# Nanobody design against a Chloroflexota nucleotidyltransferase domain-containing protein

The target, from a Chloroflexota bacterium: MPARDRPPKTAADLTPEEMEAYRRAAQARRTARERAIAARRQRAWNVAHASARLLKTRFGARRVWAFGSLLRRGFDLDSDVDLMVEGLSPAQLNQALEAIQELDPEIGVDLLRWEEKTLPASLRRRVEREGVEL

The starting nanobody binder, numbered sequentially along its chain: QVQLVESGGALVQPGGSLRLSCAASGFTFDPYLSRWYRQAPGKEREWVAGMNQIVGATSYEDSVKGRFTISRDDARNTVYLQMNSLKPEDTAVYYCNVEDERNYWGQGTQVTVSS

Here is the predicted structure of the unmutated complex.
């Protein structure tokens, strides 16, 4: 019968050797999470570049930028790719999103059209100044 | 608490150079976005340059491209703006802005370009 099914004791009951084992396991979980985040960020960049190529070649888009959490420290395991596209018509939006979603089903993509009249001016400025053009 | 202190502003002749410094104090401070703004008398504050350390990108306002360079020295916890080929229209108070979870602003340093 495996002893691993027993609940752990409180910290006050642990030997020095048991405390070291808990510290080592916690560090291993942190390292694994960091690696998973780095791997997802790389997949997200691959999706961003593939999406830009697809938008330009299949839908006639002129310019595409990445912005949002992909460019920020807070990118995490559930983060999506945020793209801004110039030269995509409103009529093309659903077809473009469907094609993009097929690139990597685990990576969500939010797509905003540059010409959309309801976009805040501050968002356009932020994308121009701090976005990455693809 | 994080504080930003700009320095290096001076009176220079047209065509001259200056390097502005923005030193951060705060033992847990590690921003990934660094920016410079400037405000000329009677004008609105305008963005000049930005640097994103996560993606290794820099960007510049059109009128300063090729003349100004933003950089960072992590060992000194300092952001720089190297300004070359200065013109009278570069006269302004220059402000440092850095962002991590919050935005932090310096007090500004005066740059005056005049004969």
């Amino acid at each position: 019968m495996p002893a691993r099914d027993r609940p752990p004791k409180t910290a006050a009951d642990l030997t020095p050797e048991e405390m070291e084992a808990y510290r080592r396991a916690a560090q291993a979980r942190r390292t694994a999470r960091e690696r998973a985040i780095a791997a997802r960020r790389q997949r997200a960049w691959n999706v961003a570049h593939a999406s830009a190529r697809l938008l330009k070649t299949r839908f006639g888009a002129r310019r595409v930028w990445a912005f949002g959490s992909l460019l920020r420290r807070g990118f995490d395991l559930d983060s999506d790719v945020d793209l801004m596209v110039e030269g995509l018509s409103p009529a093309q939006l659903n077809q473009a999103l469907e094609a993009i979603q097929e690139l990597d089903p685990e990576i969500g993509v939010d797509l905003l059209r540059w010409e959309e009249k309801t976009l805040p001016a501050s968002l356009r400025r932020r994308v121009e100044r701090e976005g990455v053009e693809l | 608490q994080v504080q930003l202190v700009e320095s290096g502003g001076a009176l220079v002749q047209p065509g001259g150079s200056l390097r502005l410094s923005c030193a951060a104090s705060g033992f847990t401070f590690d921003p990934y976005l660094s920016r410079w703004y400037r405000q000329a008398p009677g004008k609105e504050r305008e963005w000049v340059a930005g640097m994103n350390q996560i993606v290794g990108a820099t960007s510049y306002e059109d009128s300063v491209k090729g003349r100004f360079t933003i950089s960072r020295d992590d060992a000194r916890n300092t952001v720089y703006l190297q300004m070359n080929s200065l013109k009278p229209e570069d006269t302004a108070v220059y402000y440092c802005n850095v962002e991590d979870e919050r935005n932090y602003w310096g007090q500004g340093t005066q740059v005056t370009v005049s004969s």

All structures and outcomes here are computed predictions, with no experiment to confirm them.

## The CDRs and the target's arginines

What happens when the binder takes I54V in CDR2 and E99D in CDR3?

The design scores far below the start, and both swaps are dropped. I54 originally lies against the target's loop residues R72 and R73, while E99 forms a salt bridge with R72. Both side chains get shorter and may lose reach, but the model finds no reliable pose to check.

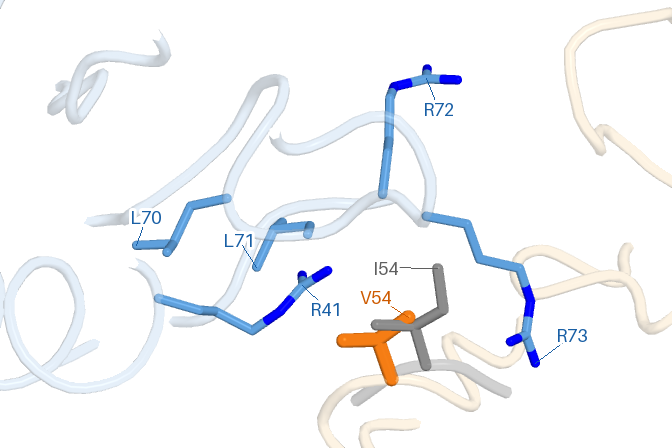
I54V near target L71, R72 and R73, with the old side chain gray, the new one orange and target residues blue. These views use one predicted model apiece and draw its polar contacts as dashes; a bond that most other predictions lack is treated as absent in the text.

How do Y32F in CDR1 and D100A in CDR3 fare?

By the model, this design is far less likely to bind. The swaps remove the groups behind Y32's hydrogen bond to target R72 and D100's salt bridge with R73. No dependable complex emerges, and either loss could be responsible.

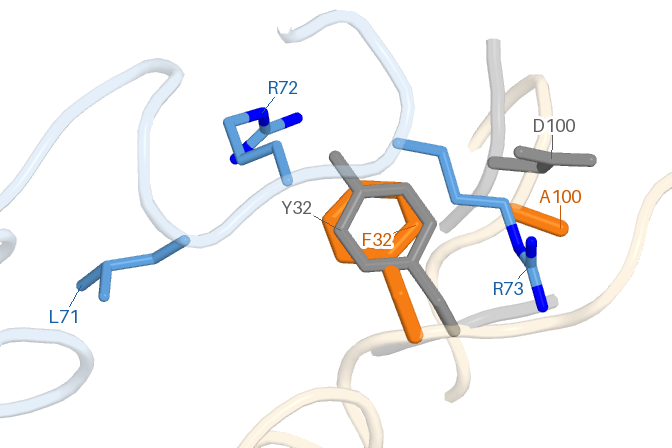
Y32F and D100A beside target L71, R72 and R73.

What about Y32I and R35S, both in CDR1?

They are predicted to impair binding severely, leaving the pose uncertain. Isoleucine replaces a ring that rests on target R72 and R73, and serine cannot keep R35's salt bridge with the target's helical E130.

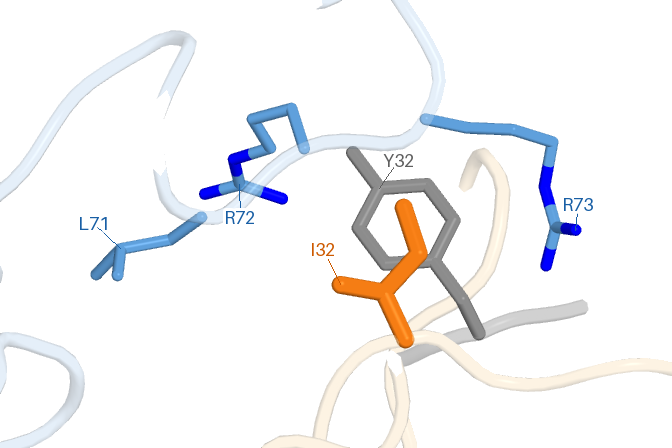
Y32I beside target L71, R72 and R73.

What comes of D30N in CDR1 with S59D in CDR2?

This pair is expected to reduce affinity sharply. D30 holds target R73 through a salt bridge and a backbone hydrogen bond, and S59 hydrogen-bonds to the backbone of R129. Asparagine lacks the charge, while aspartate normally cannot donate a side-chain hydrogen bond. Without a settled pose, both explanations remain tentative.

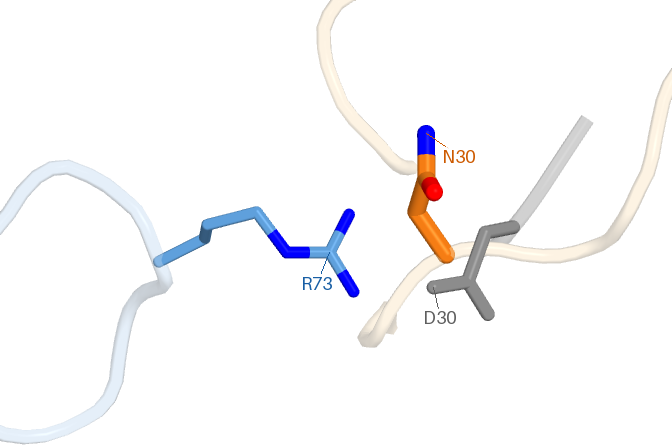
D30N laid onto the starting pose, near target R73.

And if I54V is paired with A57T in CDR2?

The design scores above the start and becomes the best design so far, carrying both swaps forward. V54 touches target L71 as well as R72 and R73, and T57 grazes V132, where alanine had no steady contact. Elsewhere, binder L33 meets E130 and E99 gains a salt bridge with R126, although D100 loses its bridge to R73 and R35 nears the like-charged R126. Valine is evidently tolerated here, casting suspicion on E99D in the earlier pairing.

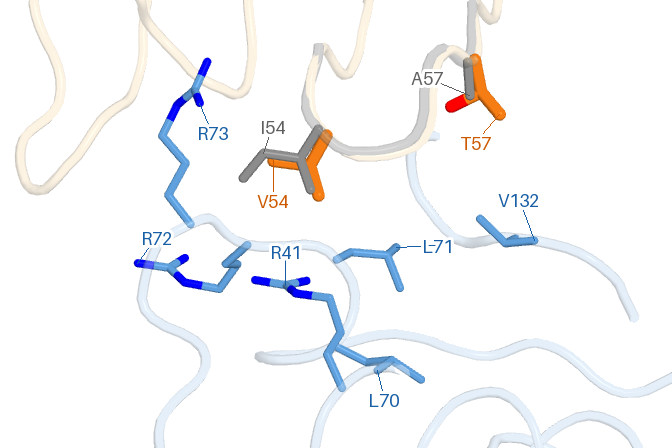
I54V and A57T with target L71, R72, R73 and V132.

## CDR1 and CDR2 around target L71 to R73

Where do Y32L and T57G lead?

They land far below the best design so far, with no trustworthy pose. Y32 has been hydrogen-bonding to target R72 and R126, which leucine cannot do, and it also loses its ring. Glycine gives up T57's light touch on V132 and may loosen CDR2.

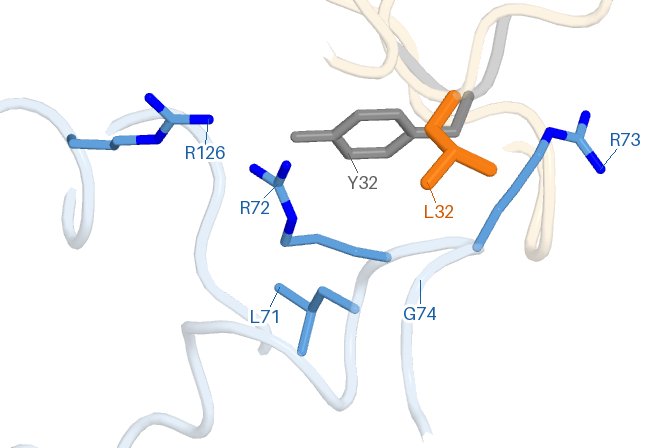
Y32L laid onto the earlier pose, near target R72, R73 and R126.

What if Y32L comes with D30N?

Predicted binding is severely impaired, and the model cannot place the binder with confidence. D30's salt bridge to target R73 and Y32's hydrogen bonds go together. Each swap has now failed with two different partners, though neither has been tried alone.

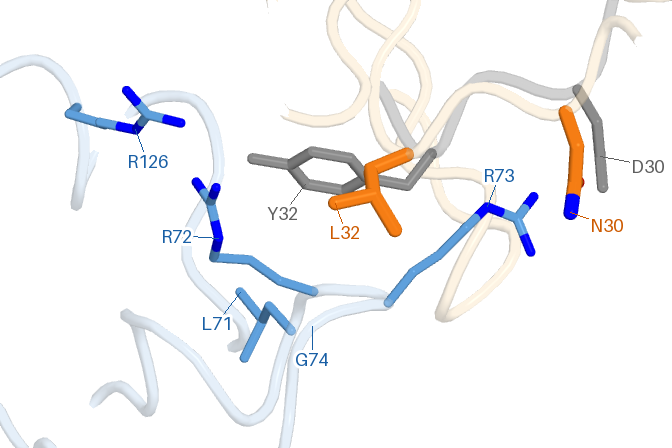
Y32L and D30N laid onto the earlier pose, near target R72, R73 and R126.

How does the model treat D30W with V55L in CDR2?

It finds the design far less likely to bind and offers no firm pose. Tryptophan removes the charge facing target R73. V55 nestles against W45, L71 and V132, a hydrophobic patch that leucine suits chemically but might overfill.

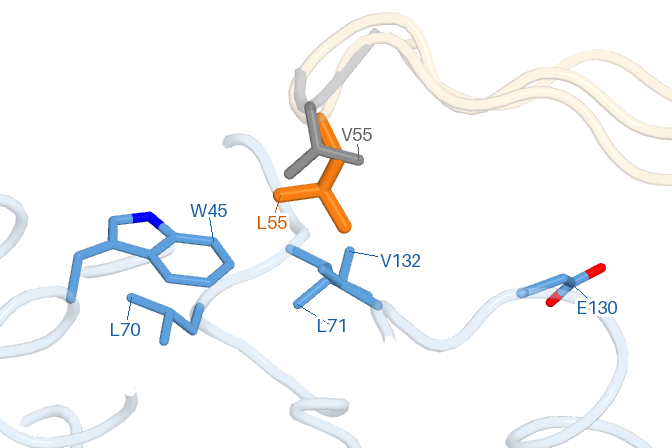
V55L laid onto the earlier pose, near target W45, L71 and V132.

What do the neighboring CDR1 swaps D30E and P31W do?

They are expected to reduce affinity, and neither is kept. E30 lies against target R73 and preserves the salt bridge, but D30's backbone hydrogen bond is gone. P31 also had a backbone hydrogen bond to R73, whereas W31 makes no steady contact. Retaining the charge may explain why this setback is milder than the others at position 30.

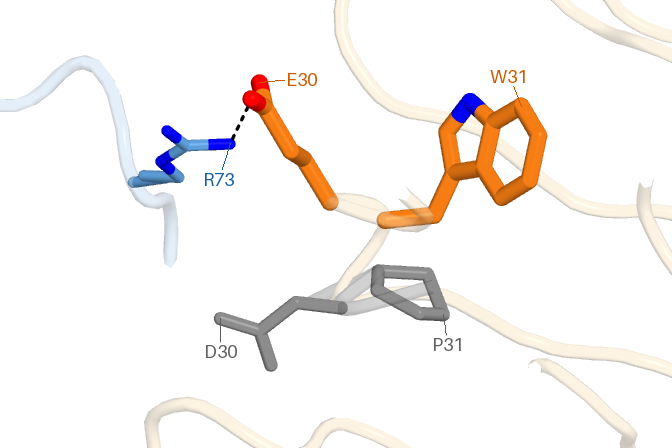
D30E and P31W beside target R73.

What is the effect of Y32F with G56N in CDR2?

Binding is predicted to improve, so both swaps enter the best design so far. F32 gives up tyrosine's hydrogen bonds to target R72 and R126 but stacks against both R72 and R73, as flat rings often do with arginine. Position 56 has no steady contact before or after, and binder L33 leaves E130. The contacts do not clearly explain the gain, but the hydroxyl is dispensable here.

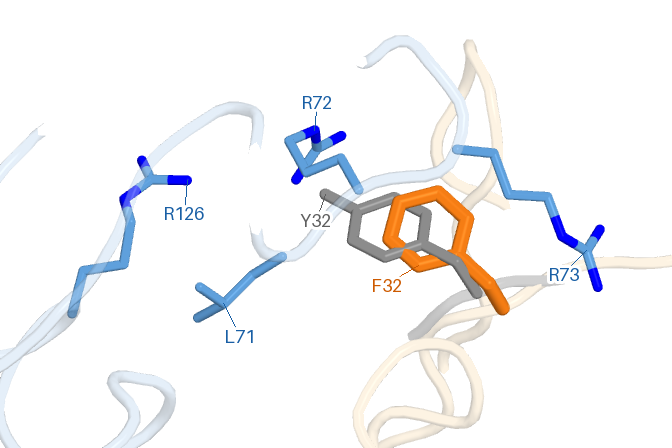
Y32F with target L71, R72, R73 and R126.

## Charged and polar positions across the CDRs

How do D30I and D100F turn out?

The design scores far below the best design so far and has no reliable pose. Two acids near the target's arginines become hydrophobic. D100 only brushes R72 at this stage, so losing D30's bonds to R73 seems the likelier cause.

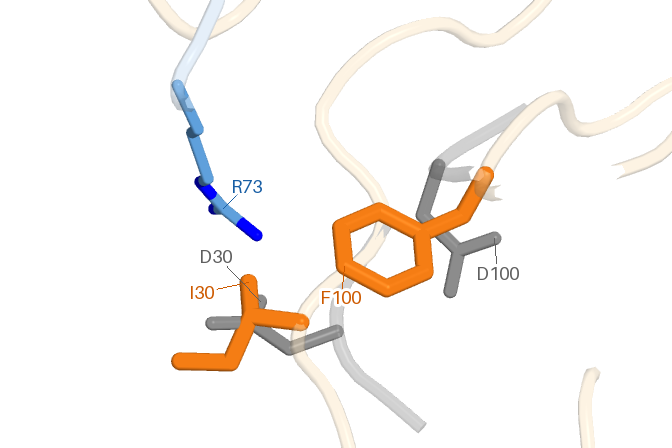
D100F and D30I laid onto the earlier pose, near target R73.

What follows from R35I with N52R in CDR2?

A steep drop in affinity is expected, and the binder's placement becomes uncertain. Isoleucine cannot replace R35's salt bridge to target E130. N52 hydrogen-bonds to the backbone of L71, and a long arginine there may fit poorly while adding positive charge to an already positive region.

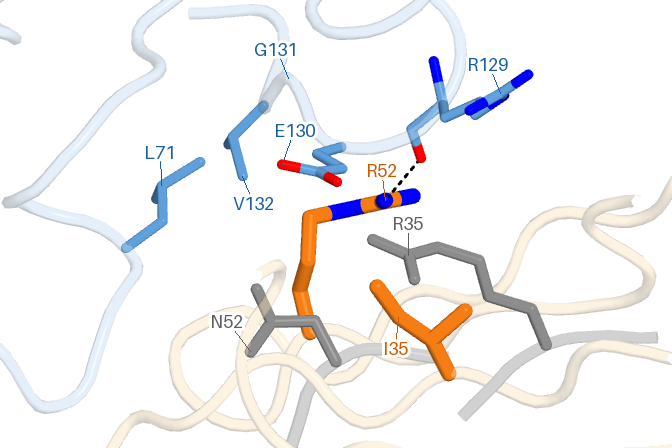
N52R and R35I near target L71, R129, E130 and V132.

What about two leucines, D30L and F32L?

The model rates binding far less likely and settles on no pose. D30's charge pairing with target R73 disappears along with F32's ring against R72 and R73. Aliphatic side chains appear to be poor partners for these arginines.

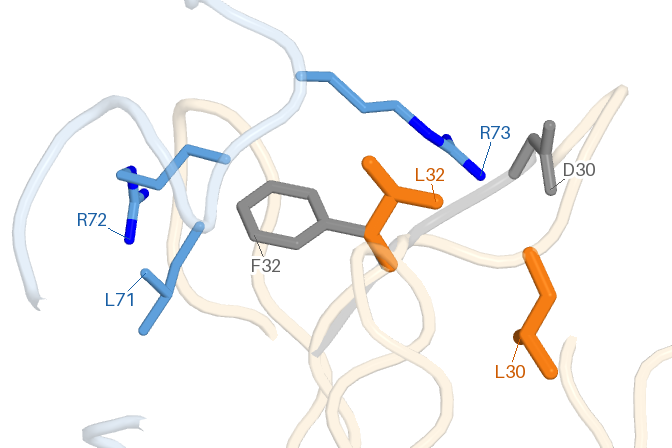
F32L and D30L laid onto the earlier pose, near target L71, R72 and R73.

How do P31I and F32Q compare?

They score about level with the best design so far, which stays unchanged. I31, like proline, only skims target R73. Q32 still lies against R73 and hydrogen-bonds to its backbone and to R72, while binder V55 loses contact with W45. Polar bonds can apparently stand in for the ring.

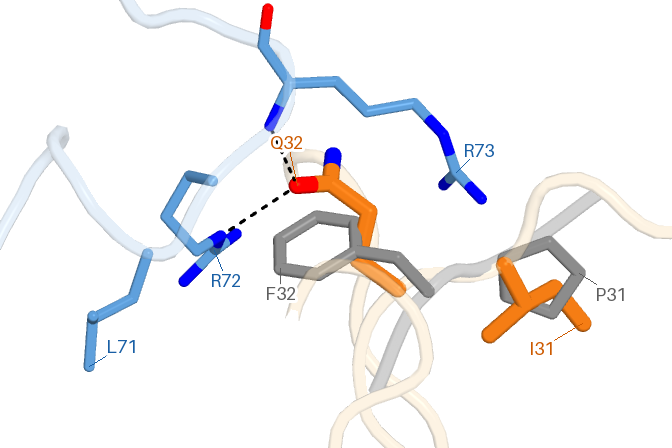
F32Q and P31I beside target L71, R72 and R73.

What happens with L33R in CDR1 and E99Y in CDR3?

They are predicted to impair binding greatly, with no convincing pose. L33 sits at the edge of target R72, where an arginine could be repelled, and tyrosine forfeits E99's salt bridge to the same residue.

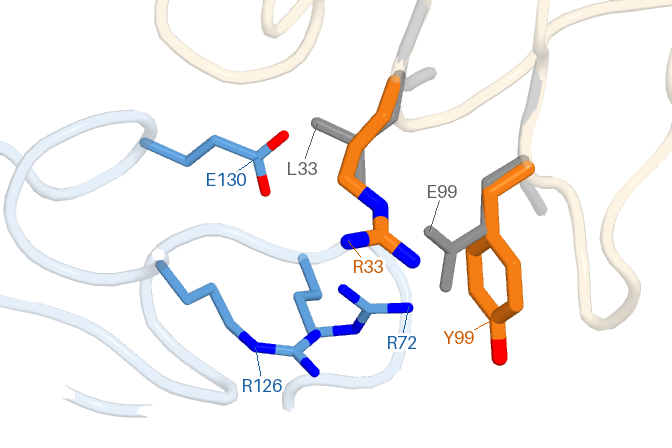
L33R and E99Y laid onto the earlier pose, near target R72, R126 and E130.

What does F32D do alongside V54I?

The pair is expected to enhance affinity, and both swaps are kept. D32 retains the ring's contacts with target R72 and R73, adding salt bridges to both and a hydrogen bond to R73's backbone. The restored I54 reaches R73 as well as L71 and R72, and binder L33 now rests on R72. Charge pairing is a plausible reason for the gain, though the swaps are not tested separately.

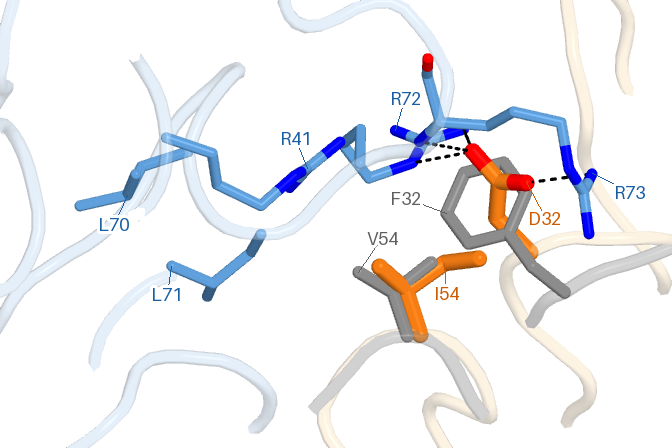
V54I and F32D with target L71, R72 and R73.

## The whole interface

That design is the best overall. It differs from the start by Y32D, G56N and A57T, scores far above it, and has a confidently predicted interface.

Its sequence: QVQLVESGGALVQPGGSLRLSCAASGFTFDPDLSRWYRQAPGKEREWVAGMNQIVNTTSYEDSVKGRFTISRDDARNTVYLQMNSLKPEDTAVYYCNVEDERNYWGQGTQVTVSS

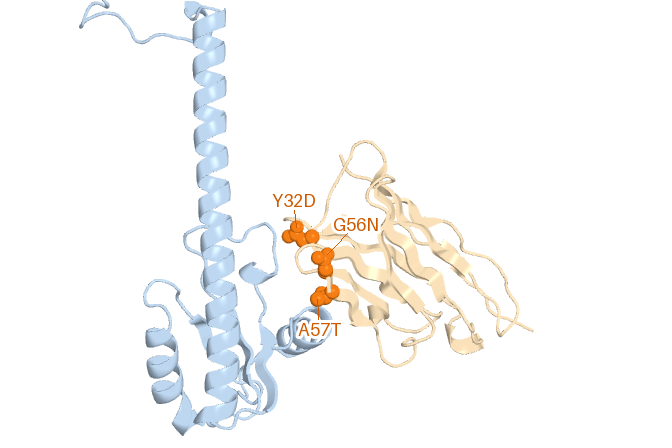
The final complex, with the target pale blue, the binder pale orange and side chains that differ from the start as orange spheres.

The predictions favor a binder that surrounds target R72 and R73 with acids. D30 pairs with R73, D32 with both, and E99 with R72 and R126, while D100 adds a backbone hydrogen bond to R72. Position 32 also accepts an aromatic ring or glutamine. Binder R35 supplies the opposite charge for target E130.

Around this core, the modelled interface uses isoleucine or valine at 54 against L71 and the arginine loop, V55 against W45, L71 and V132, and framework W47 against R129. The small polar N52 and S59 bond to the target's backbone.

The predictions disfavor neutral residues at 30, leucine or isoleucine at 32, replacing R35 or E99, and new arginines at 33 or 52. Because every design changes two positions, these warnings are firmest where the pattern recurs, at 30 and 32.